The target is a SAM-dependent chlorinase/fluorinase from Saprospirales.

Target sequence: MNFSDVCNCLVKAVRHLVQELPLTDLGAPVEDMVQRITFQPVISPSQIRGAVIYIDHFDNVTVNITRELFERVGRGRQFQLYFRRHDPITKLSTHYNDVPIGETLCLFNSDYLELSINMGKAAEMLGLKIEDTVQIDFMD

Starting minibinder sequence: SSSSSRSRRRRREERAELLSPLLELAIRDFREALERGGGDNEEDMKAIIEALEEVGRYAAAYAEAVAKLQQ

Co-folded model of the target and the binder:
């Protein structure tokens, strides 16, 4: 599928949703345009230093650390995740509501590490911007 | 025959490689906006529209970057 086809599918999806029609009528997204992240984290035996690469429209923050990398370097160890001047995150969540409303969490969304606030605007409230450093230290 | 043309091609390849994952993340963001926007409130509808516009911008930038590789 070429780029024109992708654009047409996205336009159809928007029109469908604006008209409040059932989502079952949505066309298939184009999967073949997906490419690898070019930002590479810095890795050492007990540490991953990554960066913010994307902030979505819900103000959730995506970091260039994949689940695969986290598991490979971490090897099941406890961790502390550092960013800016905030207290570190020490537990991995699976759902946004695993923490009380207003608290910060990290989870994997698709392949990437995500920083969020339950019912909050994470990038704004935490002062995170594209290229800000996010560091994970594994404890042993 | 110019080494500068190989340098320009390498920079064009690097731009396309950077834009591809950003486009993927924009598409993911749009899908999440669709899933959350089941209600009729203006905030959810605005988020869906803005996310689609961002997909469009990254798709256009990516298409332009790829087209320049043909030059």
């Amino acid at each position: 599928m070429n780029f024109s086809d992708v654009c047409n599918c996205l336009v159809k999806a928007v029109r469908h949703l604006v008209q409040e029609l059932p989502l079952t009528d949505l066309g298939a997204p184009v999967e073949d345009m997906v490419q690898r992240i070019t930002f590479q984290p810095v890795i050492s035996p007990s540490q991953i230093r990554g960066a913010v690469i994307y902030i979505d429209h819900f103000d959730n923050v995506t970091v260039n650390i994949t689940r695969e990398l986290f598991e490979r370097v971490g090897r099941g160890r406890q961790f502390q995740l550092y960013f800016r001047r905030h207290d570190p995150i020490t537990k991995l969540s699976t759902h946004y509501n695993d923490v009380p409303i207003g608290e910060t969490l990290c989870l994997f969304n698709s392949d990437y590490l995500e920083l969020s606030i339950n019912m909050g605007k994470a990038a704004e409230m935490l002062g995170l911007k594209i290229e800000d450093t996010v560091q994970i230290d594994f404890m042993d | 025959s110019s080494s500068s043309s190989r340098s320009r091609r390498r920079r064009r390849e690097e731009r396309a490689e950077l834009l591809s994952p950003l486009l993927e993340l924009a598409i993911r963001d749009f899908r999440e906006a669709l899933e959350r926007g089941g209600g009729d409130n203006e905030e959810d509808m605005k988020a869906i529209i803005e996310a689609l516009e961002e997909v469009g911008r990254y798709a256009a930038a990516y298409a332009e970057a790829v087209a320049k590789l043909q030059q």

All structures and binding effects here are computed, and it would take experiments to confirm them.

## Mutant 1: L18E + A47I

With L18E + A47I on the binder, predicted binding goes down relative to the template, the best design so far and for now the starting sequence. The swaps add a charge to helix 1 and bulk to helix 2. Neither design has a reliable pose on the target, so contacts cannot explain the drop.

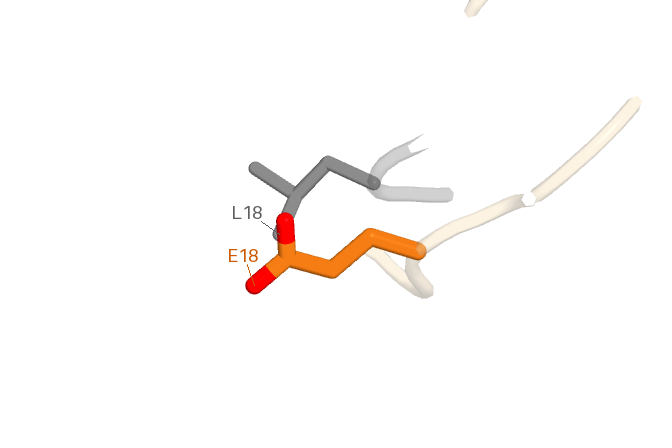
L18E, with the old binder laid onto the new pose, the old side chain gray and the new one orange; target residues, blue in close-ups, are too distant to draw here. Only one of the repeated predictions is pictured each time, with dashes for its possible hydrogen bonds; the text counts only contacts that most of the models share.

## Mutant 2: L18E + E32R + R36E

For L18E + E32R + R36E, computed binding to the target is lower. All three lie on helix 1, where a leucine becomes acidic and two charges are reversed. The binder's placement remains uncertain, and so does the cause.

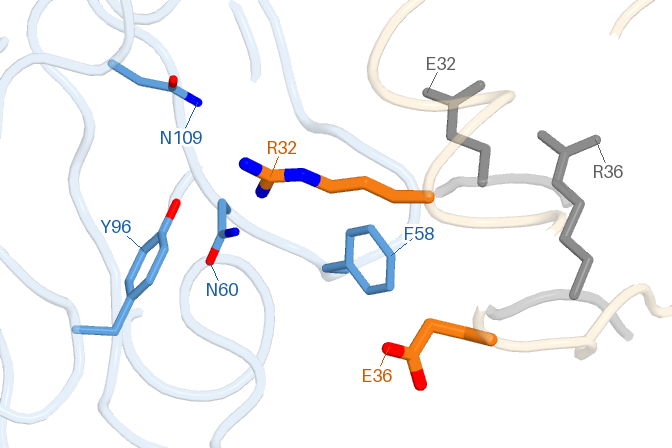
E32R + R36E near target F58, N60, Y96 and N109, with the old binder laid onto the new pose.

## Mutant 3: A51I

Carrying A51I, the binder is predicted to be weaker than the template. A small helix 2 side chain becomes a larger, branched one, but without a dependable pose there is no telling what it meets.

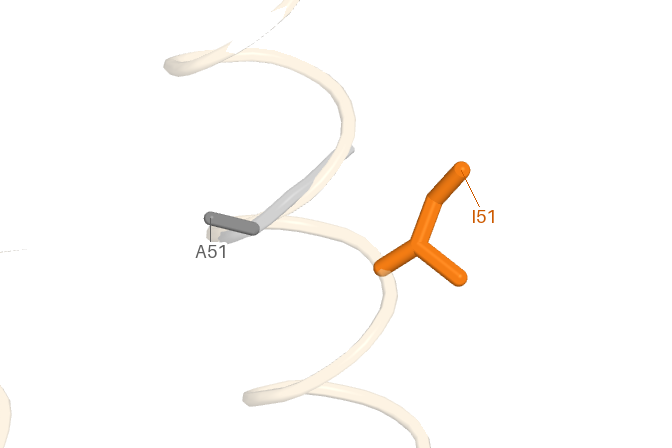
A51I, with the old binder laid onto the new pose and no target residue near enough to draw.

## Mutant 4: L18V + D40N + E54S

The modelled effect of L18V + D40N + E54S on binding is unfavorable. The swaps shorten a hydrophobic side chain on helix 1 and remove negative charges from the loop and helix 2. Again there are no trustworthy contacts to interpret.

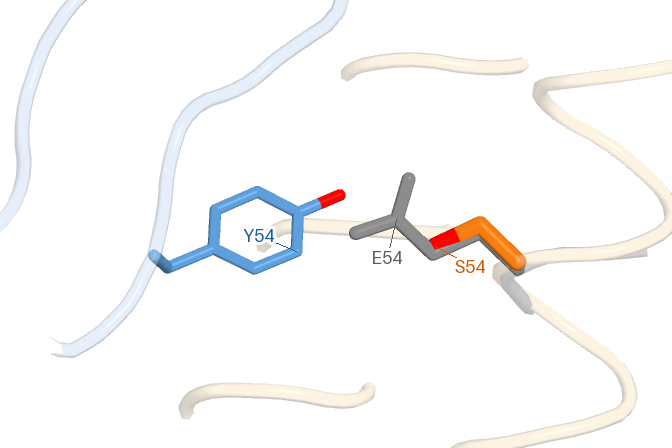
E54S near target Y54, with the old binder laid onto the new pose.

## Mutant 5: P21I + G37L + G56A

The predicted interface for P21I + G37L + G56A is far better than the template's, and this mutant becomes the template. A defined pose appears: I21 on helix 1 rests against target F39 and Y112, and L37 in the loop meets target F58. A56 on helix 2 has no consistent partner.

Branched hydrophobic side chains suit aromatic surfaces, and replacing proline and glycine generally steadies helices. Either effect could contribute, and no single swap can take the credit.

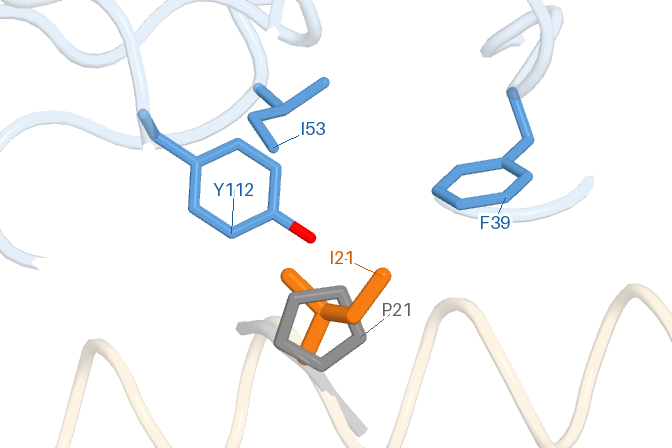
P21I near target F39, I53 and Y112, with the old binder laid onto the new pose.

## Mutant 6: L18E

The L18E variant is a keeper, predicted to bind better, and becomes the template. On helix 1, L18 touches target V34, I37 and F39, whereas E18 retains only F39. Binder L22 moves from target I53 to F39, while binder E17 and Y58 lose target F39 and M33, respectively.

These contacts do not readily explain the gain. The same swap appears in the weaker mutants 1 and 2, which suggests that companion swaps or the template can mask a useful change.

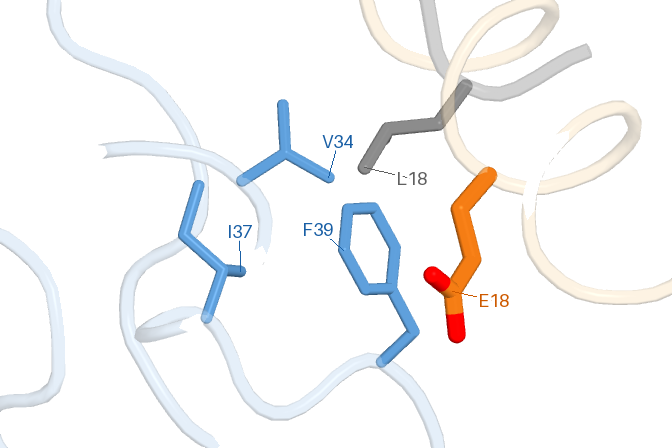
L18E beside target V34, I37 and F39.

## Mutant 7: L19F + R28S + E50K

With L19F + R28S + E50K on the binder, predicted binding falls sharply. In the template, R28 on helix 1 forms a salt bridge with target E114 and hydrogen bonds with target T62 and the N109 backbone. The short serine keeps none of these.

Binder F19 adds target V30 to its V34 contact, and K50 on helix 2 sits more fully against target H57, but the pose shifts and binder E54 stops packing against target Y54. Losing the arginine's network is a plausible cause, though it is not isolated.

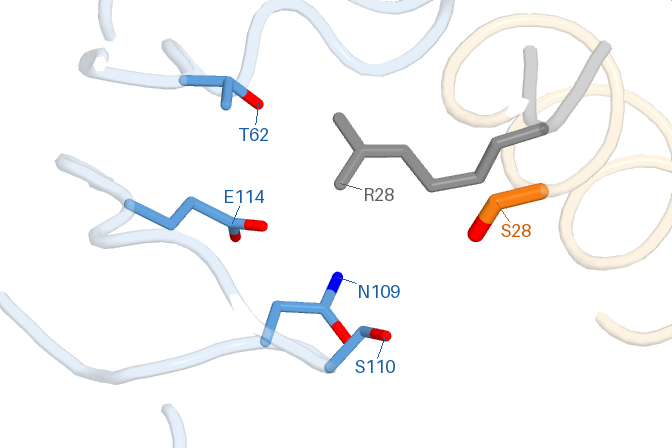
R28S beside target T62, N109, S110 and E114.

## Mutant 8: E53D

For E53D, computed binding holds about steady, and the template stays. E53 on helix 2 has no lasting target contact, and D53 only grazes target V14 and L26 in a shifted pose. With the charge preserved, little seems to be at stake in this template.

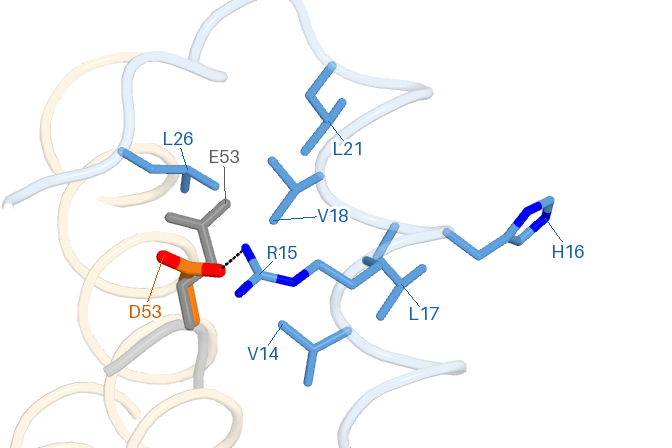
E53D near target V14, H16, L17, L21 and L26.

## Mutant 9: L25M + M45W + A47G

Carrying L25M + M45W + A47G, the binder is expected to be weaker than the template. Position 25 on helix 1 keeps target Y54 and T62 but trades I53 for Y112. On helix 2, W45 finds target F3 and V6 where methionine has no regular partner, and G47 brushes target H57 as alanine does.

The pose shifts, and binder A26 and D29 lose target Y54, including a hydrogen bond from D29. The new contacts apparently fail to repay those losses, and glycine may also loosen the helix.

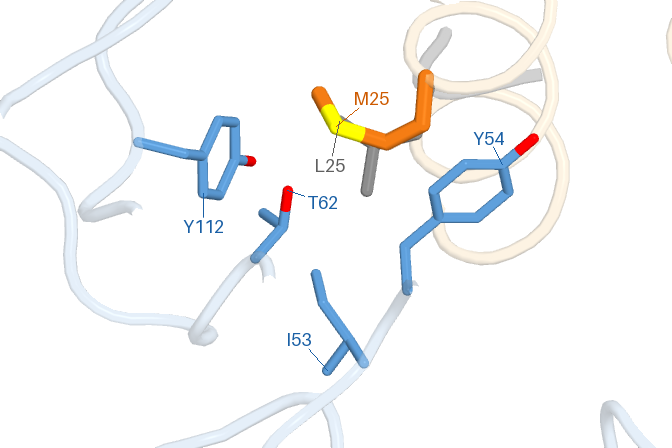
L25M among target I53, Y54, T62 and Y112.

## Mutant 10: R36K + Y58R

The modelled effect of R36K + Y58R on binding is strongly unfavorable. In the template, R36 on helix 1 lies against target F58, and Y58 on helix 2 against target V30. The mutant can no longer be placed reliably. Bringing a charge to a hydrophobic contact is the more drastic change, but the lysine may share the blame.

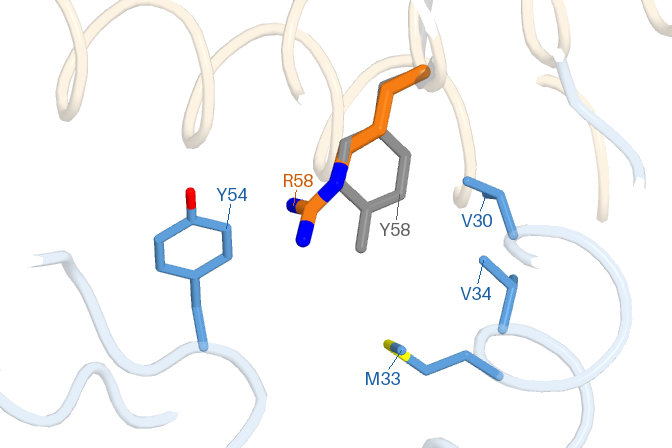
Y58R near target V30, M33, V34 and Y54, with the mutant laid onto the earlier pose.

## Mutant 11: G39P + E54D

The predicted interface for G39P + E54D is better than the template's, and both swaps carry forward. Loop residue G39 has no stable partner, whereas P39 settles against target D5 and C9. On helix 2, the shorter D54 gives up a hydrogen bond to target Y54 and only skims that residue and target H57.

Elsewhere, binder E53, A56 and Y58 gain target H16, L17 and M33, respectively. Proline may stiffen the loop, and broader packing may outweigh the lost bond, but the two swaps cannot be separated.

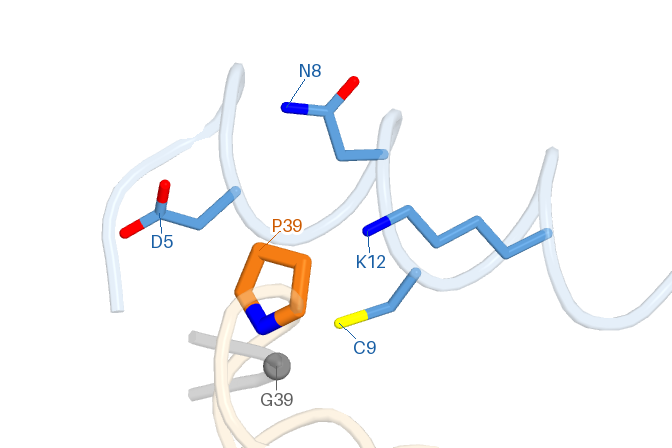
G39P beside target D5, N8, C9 and K12.

## Mutant 12: A33W

The A33W variant is one to drop, predicted to bind far worse. A33 on helix 1 just reaches target M1 and F58, while tryptophan presses against target H57 and F58. The pose shifts, and the binder's loop lets go: L37 loses target F58, and P39 loses target D5 and C9. The large ring probably acts as a wedge, gaining contact at its neighbors' expense.

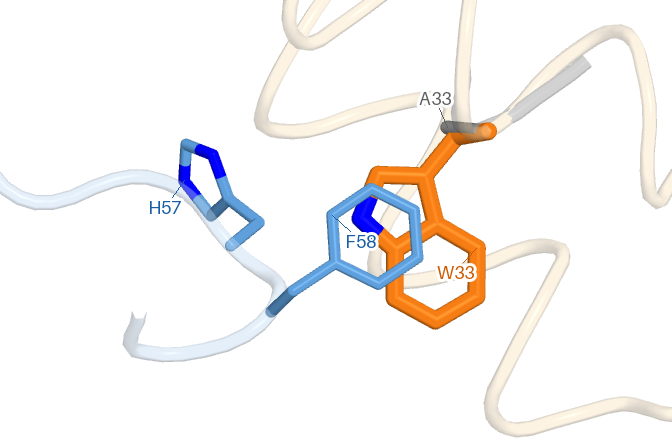
A33W beside target H57 and F58, with the old binder laid onto the new pose.

## Mutant 13: A47H + R57W

With A47H + R57W on the binder, predicted binding goes down. Both sit on helix 2, where H47 adds target F58 to its H57 contact and position 57 moves from target L26 to A28.

In the shifted pose, binder D54 gains a hydrogen bond to target H57, but binder I21, D29 and F30 lose packing against target Y112, Y54 and L10, respectively. Gains on helix 2 seem to come at the cost of helix 1.

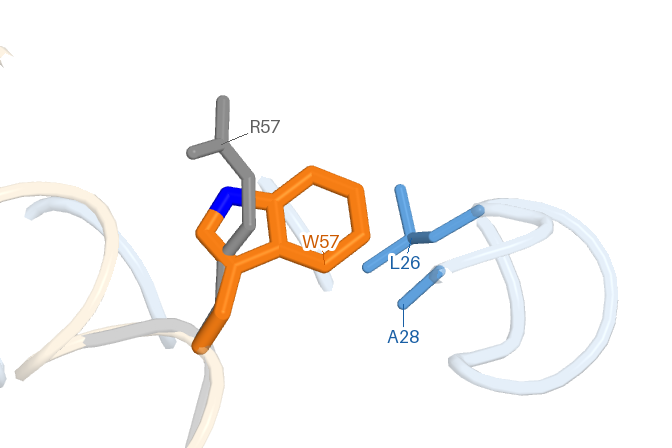
R57W near target L26 and A28, with the old binder laid onto the new pose.

## Mutant 14: R28F + D40E

For R28F + D40E, computed binding is lower. F28 still touches target N109, but its ring cannot supply arginine's hydrogen bonds or salt bridge. Loop position 40 gains only a glancing contact with target M1. As the pose shifts, binder E32 loses its hydrogen bond to target N109, and binder L34 leaves target L10. Together with mutant 7, this suggests that position 28 needs polar chemistry as well as size.

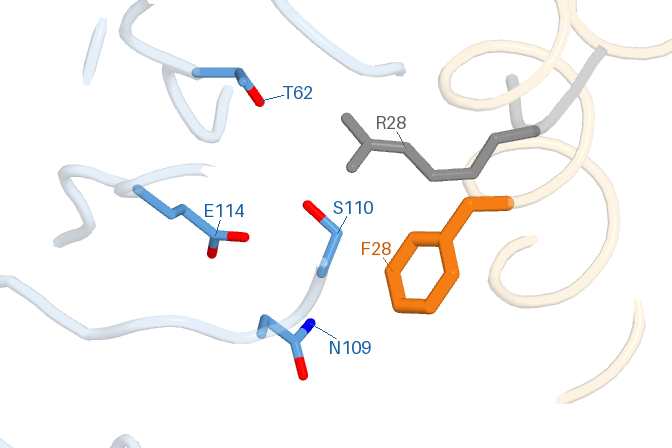
R28F beside target T62, N109, S110 and E114.

## Mutant 15: L34Q + R36A + A61E

Carrying L34Q + R36A + A61E, the binder is predicted to be weaker than the template. It adopts a different pose, with position 34 exchanging packing against target L10 for a hydrogen bond to target N8. A36 still meets target F58, but E61 on helix 2 loses alanine's contacts with target G27 and V30. Making two nonpolar contact residues polar probably unsettles the fit.

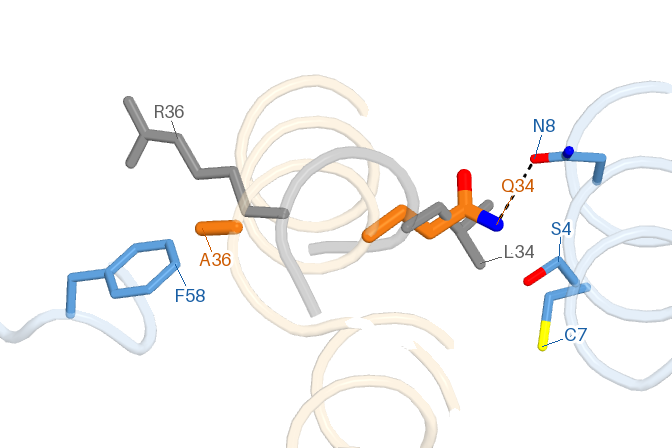
L34Q + R36A near target S4, C7, N8 and F58, with the old binder laid onto the new pose.

## Mutant 16: R36H + L37Q

The modelled effect of R36H + L37Q on binding is strongly unfavorable. H36 keeps the contact with target F58, but Q37 loses it. Binder P39 also parts from target D5 and C9, and binder M45 from target K12. A reasonable inference is that leucine anchors the loop in a way that polar glutamine cannot, although the histidine may contribute.

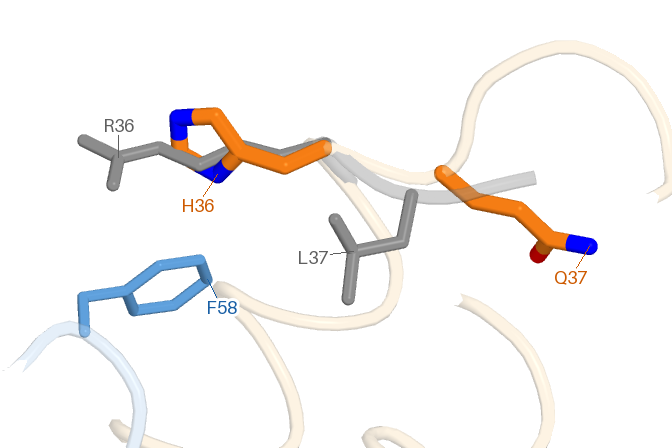
R36H + L37Q beside target F58, with the old binder laid onto the new pose.

## Mutant 17: L25A + D29S

The predicted interface for L25A + D29S is far worse than the template's. L25 spans target I53, Y54 and T62, while alanine reaches only Y54. One helical turn away, D29 hydrogen-bonds to target Y54 and H57, while serine merely touches target D56.

Binder A26 and P39 lose their contacts too. Removing the like-charge pairing of binder D29 with target D56 apparently cannot offset so much lost packing and bonding.

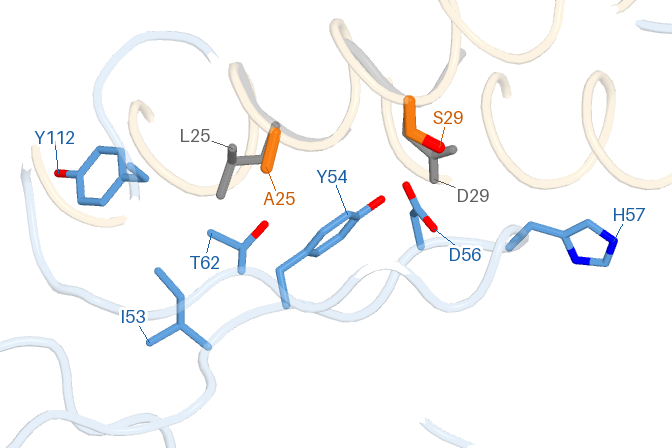
L25A + D29S among target I53, Y54, D56, H57, T62 and Y112.

## Mutant 18: L25V + D40P + E53D

The L25V + D40P + E53D variant is dropped, with far worse predicted binding and no dependable pose. Valine may be too short to cover leucine's patch of target I53, Y54 and T62, and proline may distort the loop even though D40 has no regular partner.

E53D is about neutral in mutant 8, but in this template E53 hydrogen-bonds to target H16 and touches target L21, so it cannot be assumed harmless.

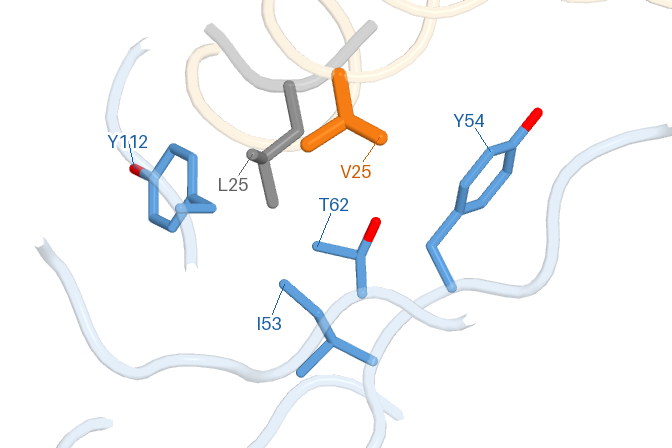
L25V near target I53, Y54, T62 and Y112.

## Mutant 19: L34I + R36P + L52I

With L34I + R36P + L52I on the binder, predicted binding drops steeply and the pose becomes uncertain. In the template, L34 meets target L10, R36 meets target F58, and L52 on helix 2 nestles among target A13, V14 and L17. Proline could disrupt the end of helix 1, and the isoleucines branch closer to the backbone, which may spoil the packing.

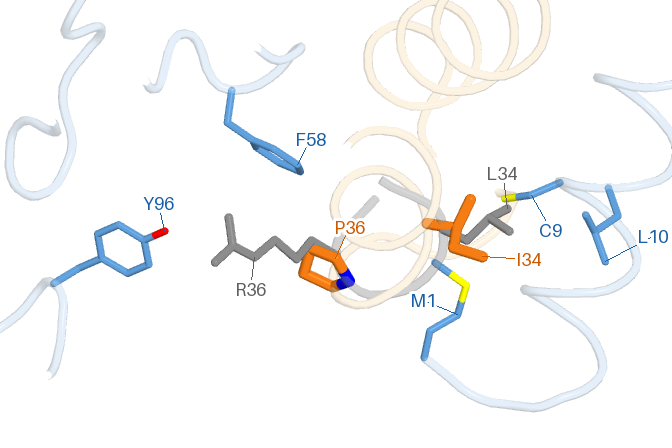
L34I + R36P near target M1, C9, L10, F58 and Y96, with the mutant laid onto the earlier pose.

## What the target wants

The best design is mutant 11, which carries L18E + P21I + G37L + G39P + E54D + G56A. It is predicted to bind far better than the starting sequence, through a confidently modelled interface.

Final sequence: SSSSSRSRRRRREERAEELSILLELAIRDFREALERLGPDNEEDMKAIIEALEDVARYAAAYAEAVAKLQQ

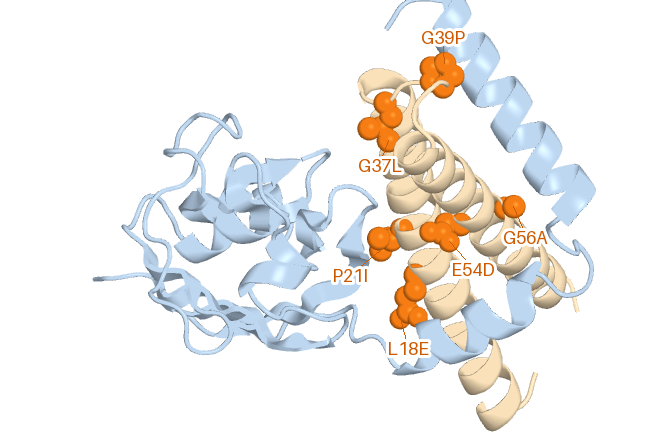
The final complex, with the target pale blue, the binder pale orange and side chains that differ from the start as orange spheres.

The predictions favor hydrophobic binder side chains against the target's aromatic residues: I21 at F39 and Y112, L25 at Y54, and L37 at F58. They also favor a polar network on helix 1, with a long, positive R28 reaching target T62, N109 and E114, and D29 accepting hydrogen bonds from target Y54 and H57. At binder position 18, glutamate is preferred to leucine once the pose is defined.

In the best model, loop residue P39 rests on target D5 and C9, while helix 2 lays L52, A56, Y58 and A61 along a largely nonpolar target surface that includes L17, V30 and M33.

The predictions argue against a bulky ring at binder position 33. Less directly, because those swaps come in groups, they discourage replacing L25, R28 or D29, putting proline or glycine in the helices, and introducing glutamine or charged side chains at positions 34, 37, 58 and 61.